# A Nanobody Against a Single-Stranded DNA-Binding Protein

The target was a single-stranded DNA-binding protein from Burkholderiales, or possibly one domain of it. The site lay mostly on its β-strands and neighboring loops, where aliphatic and aromatic side chains sat among charged ones. The binder was a 123-residue nanobody.

Target sequence: MIDGLVAGRLYGEAERRTDRAGKAYSLAKVRASTAEGEVLFVNVIAFDDDLCASLHRLRDGDSVALSGSLNPRVWTDKQGNARPALDMVAHRLISMPISDAEQ

Starting nanobody: QVQLQESGGGLVQAGGSLRLSCTASGRTFGTVAMGWFRQAPGKDREFVAAIILSFGLTDNAGSVKGRFTISRDNAKNTVYLQMNSLKPEDTAVYYCAAGGGFRLRASNPDNYWGQGTQVTVSS

The predicted pose of the binder on its target:
């Protein structure tokens, strides 16, 4: 299991869903930059109610730091280029006091 | 590259049922979500249902909730759309889609699409 932290900005808004069996979860996308300045989109899924609530208080462009389980992927775009992607099952929002104080 | 092959479309009477299948082949290991969209003549392609393959978590458009069920068989790289209680307004070309993120959106230019299968519901 690969666990880690991703810090970036929320891309769009978190989306709340309820599965056919009644299981609630949230989806989000985080725009992060690599050390070399390349943009990577992290696909986030969250199941914890408190975490989901916190995600839904965020807006597009808000700073966010999440910890959880990571799964690296390769996605081939329509032009045939391999694109790195990163999936996360988020367990914690690492709330940054700077974000609250700056708003 | 990912190829998507739909099957199971056809003509059915209102109130009837159909089961659509979509099998993914090629470089499928990057596929995270699969699902179904539909397009009636003169209308935009609309979301029907999606499944996140690794979790089996589903999402359905409100207009088909309770009537359509999406499911998966990951060993066969296949998703199914069971369509019950069909109505004439369900008449459309149904397209399978595959994407690399949890959210499957018609506007994502990186989605893979099948060629579509016609579903026609007669009164």
């Amino acid at each position: 299991m690969i666990d880690g932290l991703v810090a970036g900005r929320l891309y769009g808004e978190a989306e709340r869903r309820t599965d056919r069996a009644g299981k609630a979860y949230s989806l989000a996308k985080v725009r992060a930059s690599t050390a070399e300045g390349e943009v990577l989109f992290v696909n986030v899924i969250a199941f914890d109610d408190d975490l989901c609530a916190s995600l839904h208080r965020l807006r597009d462009g808000d700073s966010v730091a999440l910890s959880g389980s990571l799964n690296p992927r390769v996605w081939t775009d329509k032009q045939g280029n391999a694109r790195p992607a990163l999936d996360m099952v988020a367990h914690r929002l690492i709330s940054m006091p700077i974000s609250d104080a700056e708003q | 590259q990912v190829q998507l092959q739909e099957s199971g479309g056809g003509l059915v009477q209102a109130g009837g049922s159909l089961r659509l299948s979509c099998t993914a082949s090629g470089r499928t290991f990057g596929t995270v979500a699969m699902g179904w969209f539909r397009q009636a003549p003169g209308k935009d392609r609309e979301f029907v249902a999606a499944i996140i393959l690794s979790f089996g978590l589903t999402d359905n458009a409100g207009s088909v909730k309770g009537r359509f069920t999406i499911s998966r068989d990951n060993a066969k790289n296949t998703v199914y759309l069971q369509m019950n209680s069909l109505k004439p307004e369900d008449t459309a070309v149904y397209y399978c889609a595959a994407g690399g993120g949890f959210r499957l959106r018609a506007s994502n230019p990186d989605n893979y699409w099948g060629q579509g299968t016609q579903v026609t519901v007669s009164s």

Structures and outcomes alike were computed, with a prediction rather than an assay behind every verdict. Each mutant was built from, and compared with, the best design so far, called the incumbent. Substitutions always refer to the binder, and numbering runs sequentially along each chain rather than by an antibody scheme.

## The binder's loops around Trp75 and Asn43

With Gly99→Arg and Tyr112→Phe in CDR3, the binder was predicted to fall far short of the incumbent. Gly99 had grazed target Trp75, while Tyr112 had rested against it and hydrogen-bonded to the backbone of target Thr76. The mutant could not be placed reliably. Either the added bulk or the missing hydroxyl might have been responsible.

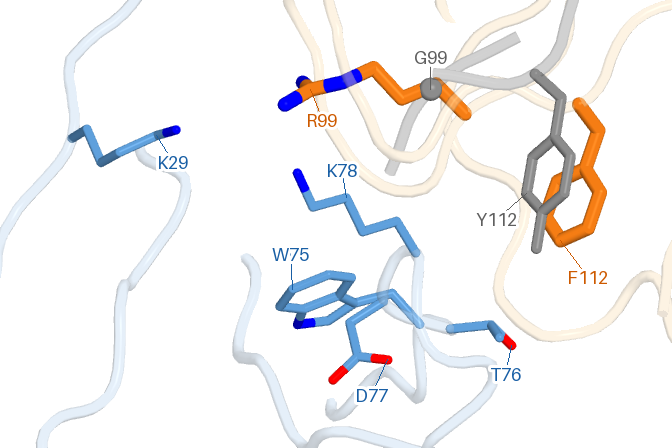
Gly99→Arg and Tyr112→Phe near target Lys29, Trp75, Thr76 and Lys78, with old side chains gray, new ones orange and target residues blue. Only one of the repeated predictions is pictured each time, with dashes for its possible hydrogen bonds; the text goes by what most predictions agree on, which may be fewer bonds.

For the mutant carrying Ile52→Trp in CDR2 and Tyr112→Trp, predicted binding strength shrank sharply. Ile52 had lain against target Leu27, a natural aliphatic pairing, and Tyr112 against Trp75. No dependable complex emerged, perhaps because one or both sites lacked room for an indole ring.

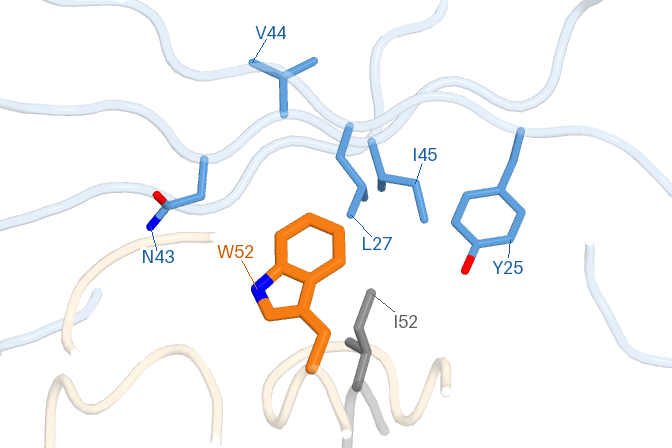
Ile52→Trp with target Tyr25, Leu27, Asn43 and Ile45.

Ala98→Gly and Pro109→Ile, both in CDR3, rendered the binder far less potent in the prediction. The original residues had only brushed target Trp75 and Lys78, respectively, so their contacts did not explain why the pose became uncertain. Both substitutions free the backbone and may have loosened the loop.

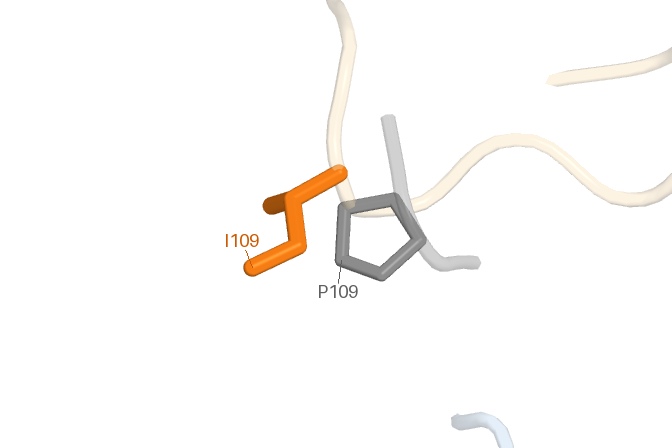
Pro109→Ile, with no target residue close enough to be drawn.

Gly101→Pro and Asn108→Asp within CDR3 strongly disfavored modelled binding. Gly101 had skimmed target Asn43, and Asn108 had no steady partner. The mutant found no trustworthy placement. Proline might have distorted the loop, but its effect could not be separated from that of the new charge.

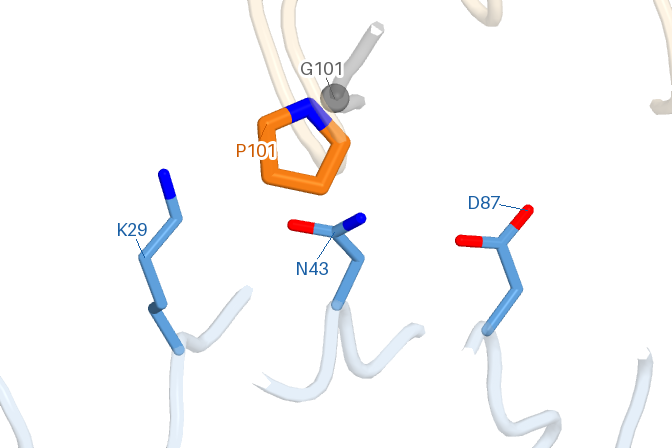
Gly101→Pro laid onto the earlier design's pose, with target Lys29, Asn43 and Asp87.

## CDR2 at Tyr25 and Phe47

Taken on its own, Leu57→Tyr appeared to disfavor predicted binding heavily. This CDR2 leucine had nestled among target Asp19, Tyr25 and Phe47, whereas tyrosine yielded no reliable pose. A compact, branched side chain probably fitted between those residues better than a long, flat ring.

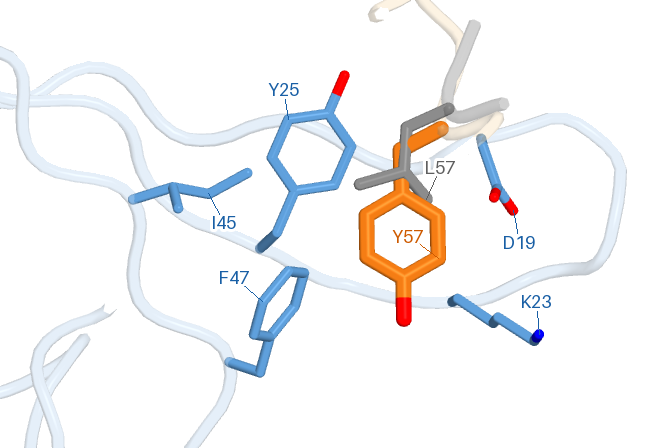
Leu57→Tyr with target Asp19, Tyr25 and Phe47.

With Gly30→Ala in CDR1 and Leu57→Met in place, the binder was computed to underperform the incumbent by a wide margin. Gly30 had lightly touched target Arg73, Val74 and Trp75, and the mutant's position was again unresolved. Methionine keeps leucine's hydrophobicity but not its shape, which may have mattered, though the added methyl at position 30 was equally suspect.

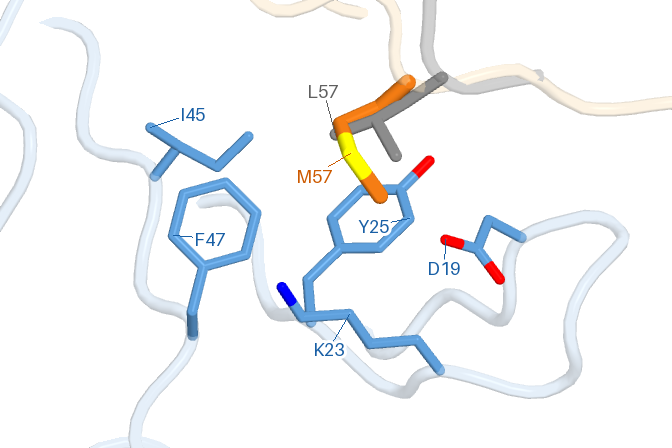
Leu57→Met with target Asp19, Tyr25 and Phe47.

## The center of the interface

For the CDR3 mutant Gly101→Lys with Arg103→Lys, expected binding strength dropped steeply. Gly101 had been beside target Asn43. Arg103 had hydrogen-bonded to the backbone of target Glu13 and leaned on Glu15 and Leu27. No credible pose remained. Lysine offers fewer hydrogen-bonding options than arginine, and at position 101 it may have been repelled by nearby target Lys29.

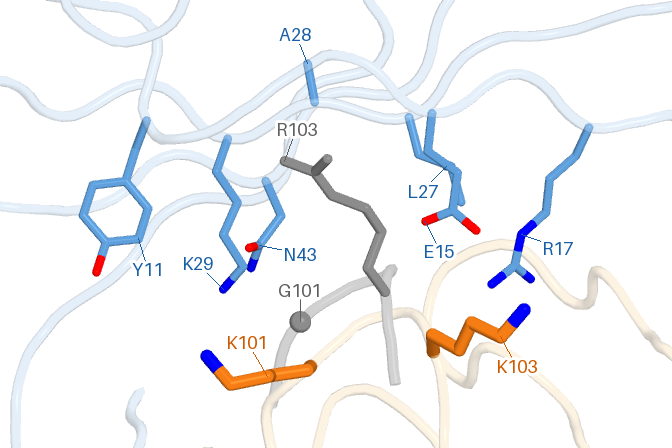
Gly101→Lys and Arg103→Lys with target Glu15, Leu27, Lys29 and Asn43.

Thr31→Ile in CDR1 and Gly100→Pro in CDR3 rendered the binder more potent in the prediction, and this mutant became the incumbent. Ile31 gave up threonine's faint touch on target Trp75. Where glycine had only grazed target Asn43 and Trp75, Pro100 lay against the tryptophan and made backbone hydrogen bonds to Asn43 and Arg73.

Elsewhere, binder Arg27 reached target Thr76 and Tyr112 reached Lys78, while Thr58 lost a backbone hydrogen bond to Tyr25. Proline stiffens a loop and sits well on aromatic rings, making it the likelier contributor, although neither substitution was tried alone.

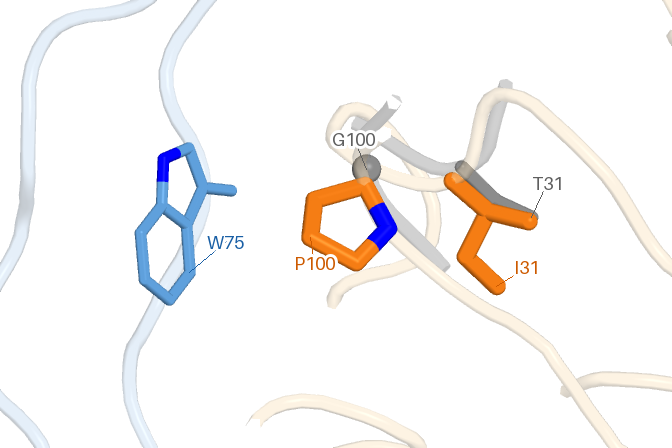
Thr31→Ile and Gly100→Pro with target Trp75.

Phe55→Tyr within CDR2 disfavored predicted binding. Phenylalanine had covered target Ile45, Phe47 and Val89, but tyrosine kept only Phe47. New hydrogen bonds from binder Gln1 to target Lys78 and from Ile70 to Arg20 did not compensate. The nonpolar patch apparently accommodated a hydroxyl poorly.

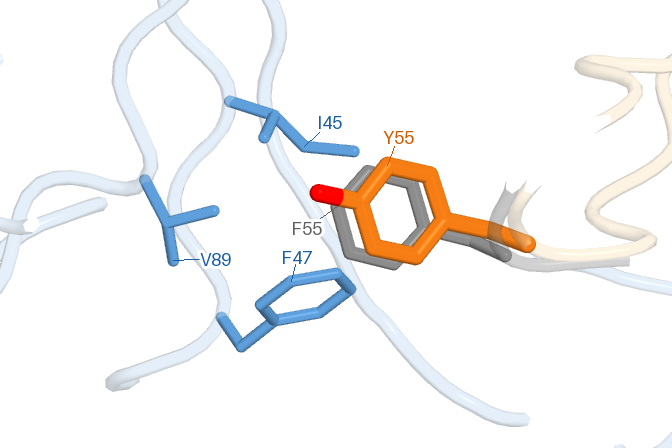
Phe55→Tyr with target Ile45, Phe47 and Val89.

Taken on its own, Pro100→Val appeared highly unfavorable to modelled binding. Valine still met target Trp75, but the backbone hydrogen bonds to Asn43 and Arg73 disappeared. Binder Tyr112 also left target Lys78, although Thr58 regained its bond to Tyr25. This suggested that proline supplied a useful backbone geometry that hydrophobic bulk could not replace.

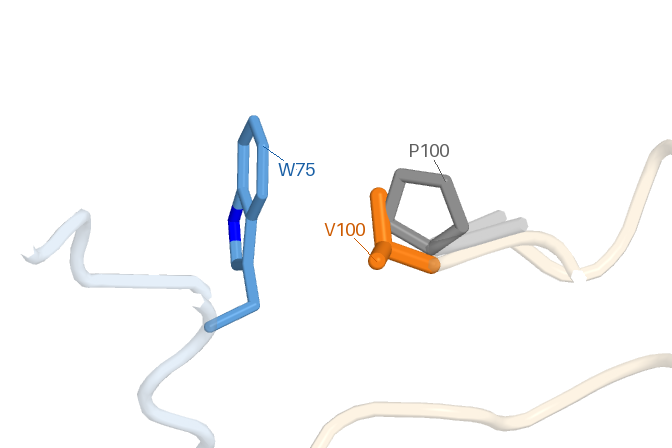
Pro100→Val with target Trp75.

With Val32→Ala in CDR1, the binder was predicted to outperform the incumbent, and it took over that role. Valine had pressed against target Arg73, which alanine scarcely reached, and binder Asp110 lost contact with Trp75. These losses did not explain the gain, though a smaller side chain may have eased crowding around the arginine.

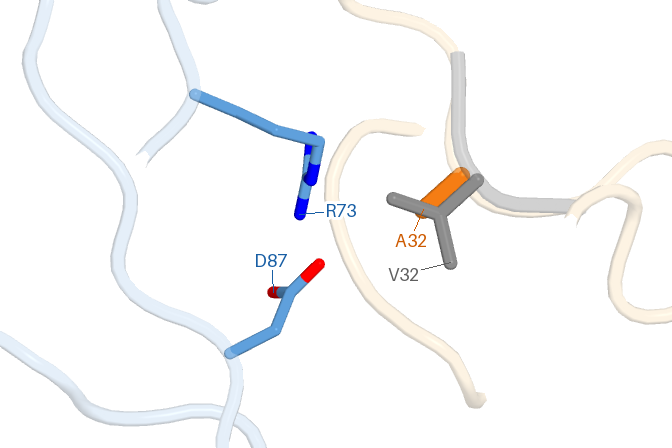
Val32→Ala with target Arg73 and Asp87.

## CDR3 along the strands

For the Phe102→Ser mutant, computed binding strength fell drastically. The phenylalanine had spanned target Leu27, Asn43, Val44, Ile45 and Asp87, and with serine the binder had no convincing placement. A small polar group presumably could not cover the largely nonpolar surface that the ring had occupied.

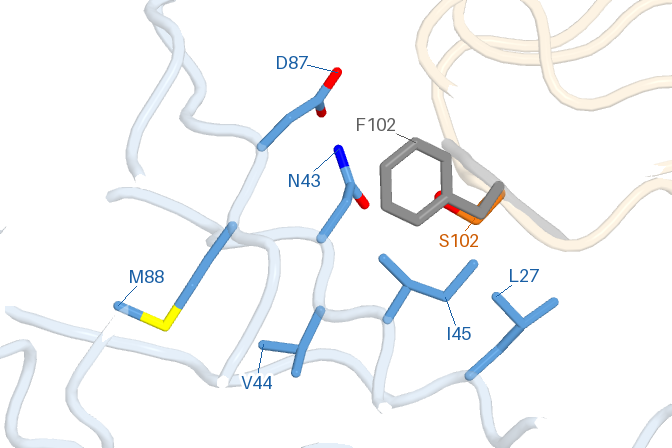
Phe102→Ser with target Leu27, Asn43, Val44, Ile45 and Asp87.

Arg105→Asn left the binder neither appreciably more nor less potent in the prediction, and it was not retained. Arg105 had formed a salt bridge with target Glu15 in the starting design, but by now hardly reached it. Asparagine had no steady partner, while binder Asp110 returned to target Trp75. The position seemed peripheral.

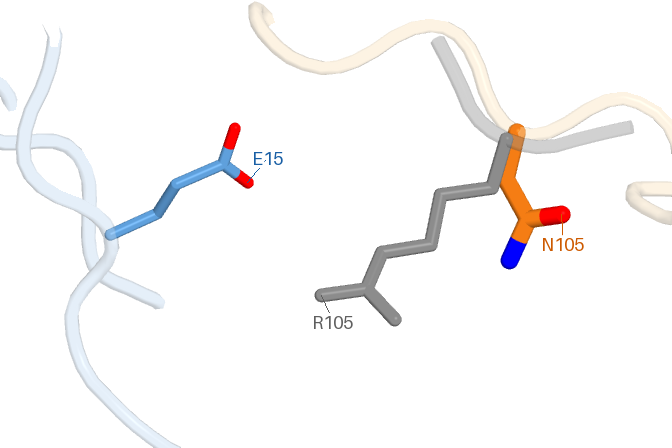
Arg105→Asn with target Glu15.

Phe102→Leu and Tyr112→Leu together disfavored predicted binding. Leu102 kept target Leu27 and Asn43 but no longer reached Val44, Ile45 or Asp87. Leu112 still lay against target Trp75 and Lys78, without the hydrogen bonds that tyrosine now made to the backbone of Thr76 and Asp77. Binder Leu57 also slipped away from target Asp19. Leucine thus looked an incomplete replacement at both sites, though the cost could not be apportioned.

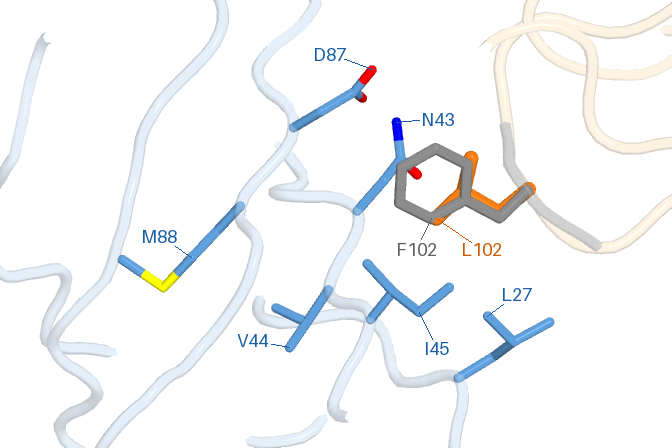
Phe102→Leu with target Leu27, Asn43, Val44, Ile45 and Asp87.

## The surroundings of Arg73 and Lys29

Taken together, Gly99→Ser and Pro100→Arg appeared to disfavor modelled binding severely. Gly99 had brushed target Trp75, while Pro100 had rested on it and hydrogen-bonded through its backbone to Arg73. The mutant's pose was indeterminate. Losing proline's constraint was a plausible cause, as with valine, but so were a positive charge near Arg73 and a side chain at position 99.

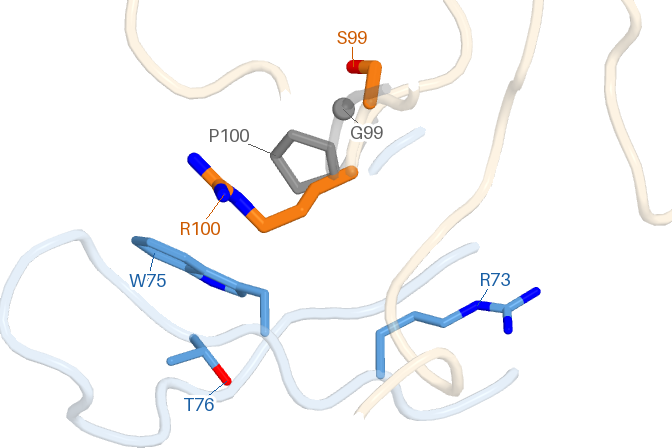
Gly99→Ser and Pro100→Arg with target Arg73, Trp75 and Thr76.

With Gly30→Arg in CDR1, the binder was expected to trail the incumbent badly. The glycine backbone had by this stage formed a hydrogen bond with target Arg73, and the mutant gave no reliable complex. Charge repulsion was possible, but a need for glycine's small size or flexibility would also fit the earlier alanine-containing mutant.

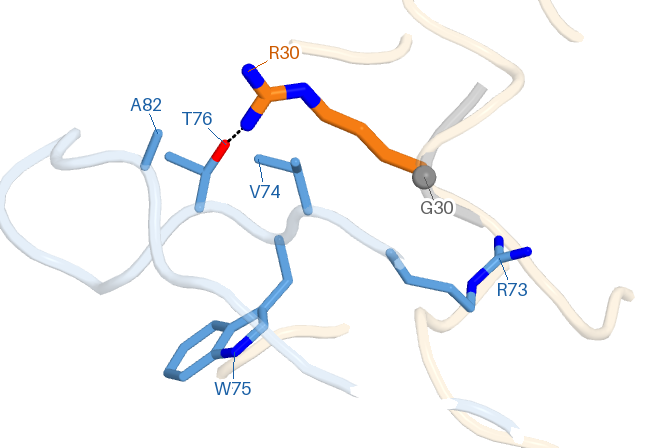
Gly30→Arg with target Arg73, Val74, Trp75 and Thr76.

For the CDR3 mutant Gly101→Asp with Arg103→Asn, predicted binding strength grew, and both substitutions were kept. Glycine had merely skimmed target Asn43, whereas Asp101 formed a salt bridge with Lys29. Asn103 exchanged arginine's hydrogen bond to the target Glu13 backbone for bonds to Glu15 and Arg17, and stayed against Leu27.

Binder Asp59 no longer sat close to the like-charged target Glu15, although Arg105 now approached Arg17. Aspartate complements lysine, and a neutral amide can serve both acidic and basic neighbors, so either substitution could have helped.

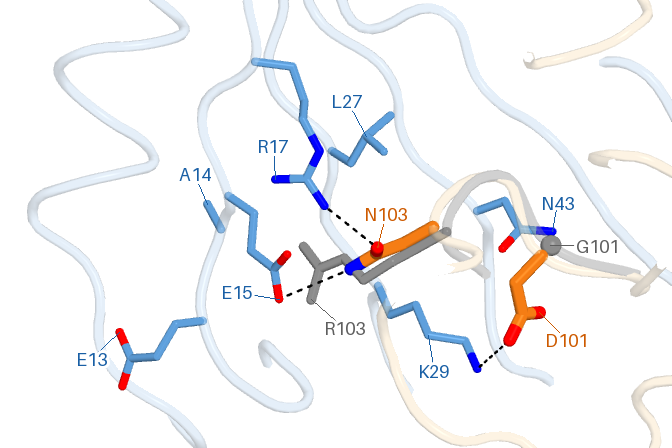
Gly101→Asp and Arg103→Asn with target Glu15, Arg17, Leu27, Lys29 and Asn43.

## What the target asked of a binder

The best design overall carried Thr31→Ile, Val32→Ala, Gly100→Pro, Gly101→Asp and Arg103→Asn. It was predicted to bind far better than the starting nanobody, with a confidently modelled interface.

Final nanobody: QVQLQESGGGLVQAGGSLRLSCTASGRTFGIAAMGWFRQAPGKDREFVAAIILSFGLTDNAGSVKGRFTISRDNAKNTVYLQMNSLKPEDTAVYYCAAGPDFNLRASNPDNYWGQGTQVTVSS

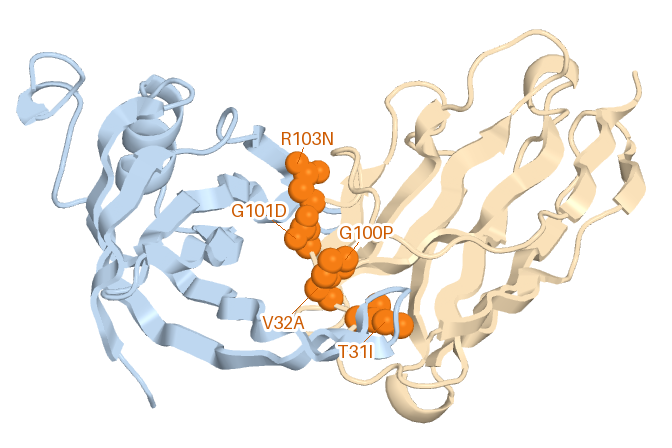
The whole final complex, with the target pale blue, the binder pale orange and side chains that differ from the start as orange spheres.

The predictions favored a nonpolar core, with binder Phe102 across target Leu27 and Ile45, Phe55 on Ile45, Phe47 and Val89, and Leu57 between Tyr25 and Phe47. At the target's Arg73 and Trp75, they favored a rigid proline at binder position 100, glycine at 30 and a small residue at 32.

Evidence for the polar contacts came only from paired substitutions. It pointed to an acid at 101 facing target Lys29, a neutral amide at 103 between Glu15 and Arg17, and tyrosine at 112 to bond with the backbone of Thr76 and Asp77. Binder Asp59 also held a salt bridge to target Arg17 in the first and final designs, but was never varied.

The predictions argued against tyrosine at 55 or 57, a small polar residue at 102, valine at 100 and arginine at 30. Less certainly, they discouraged tryptophan at 52, any side chain at 99 and positive charge at 100 or 101, beside the target's own basic residues.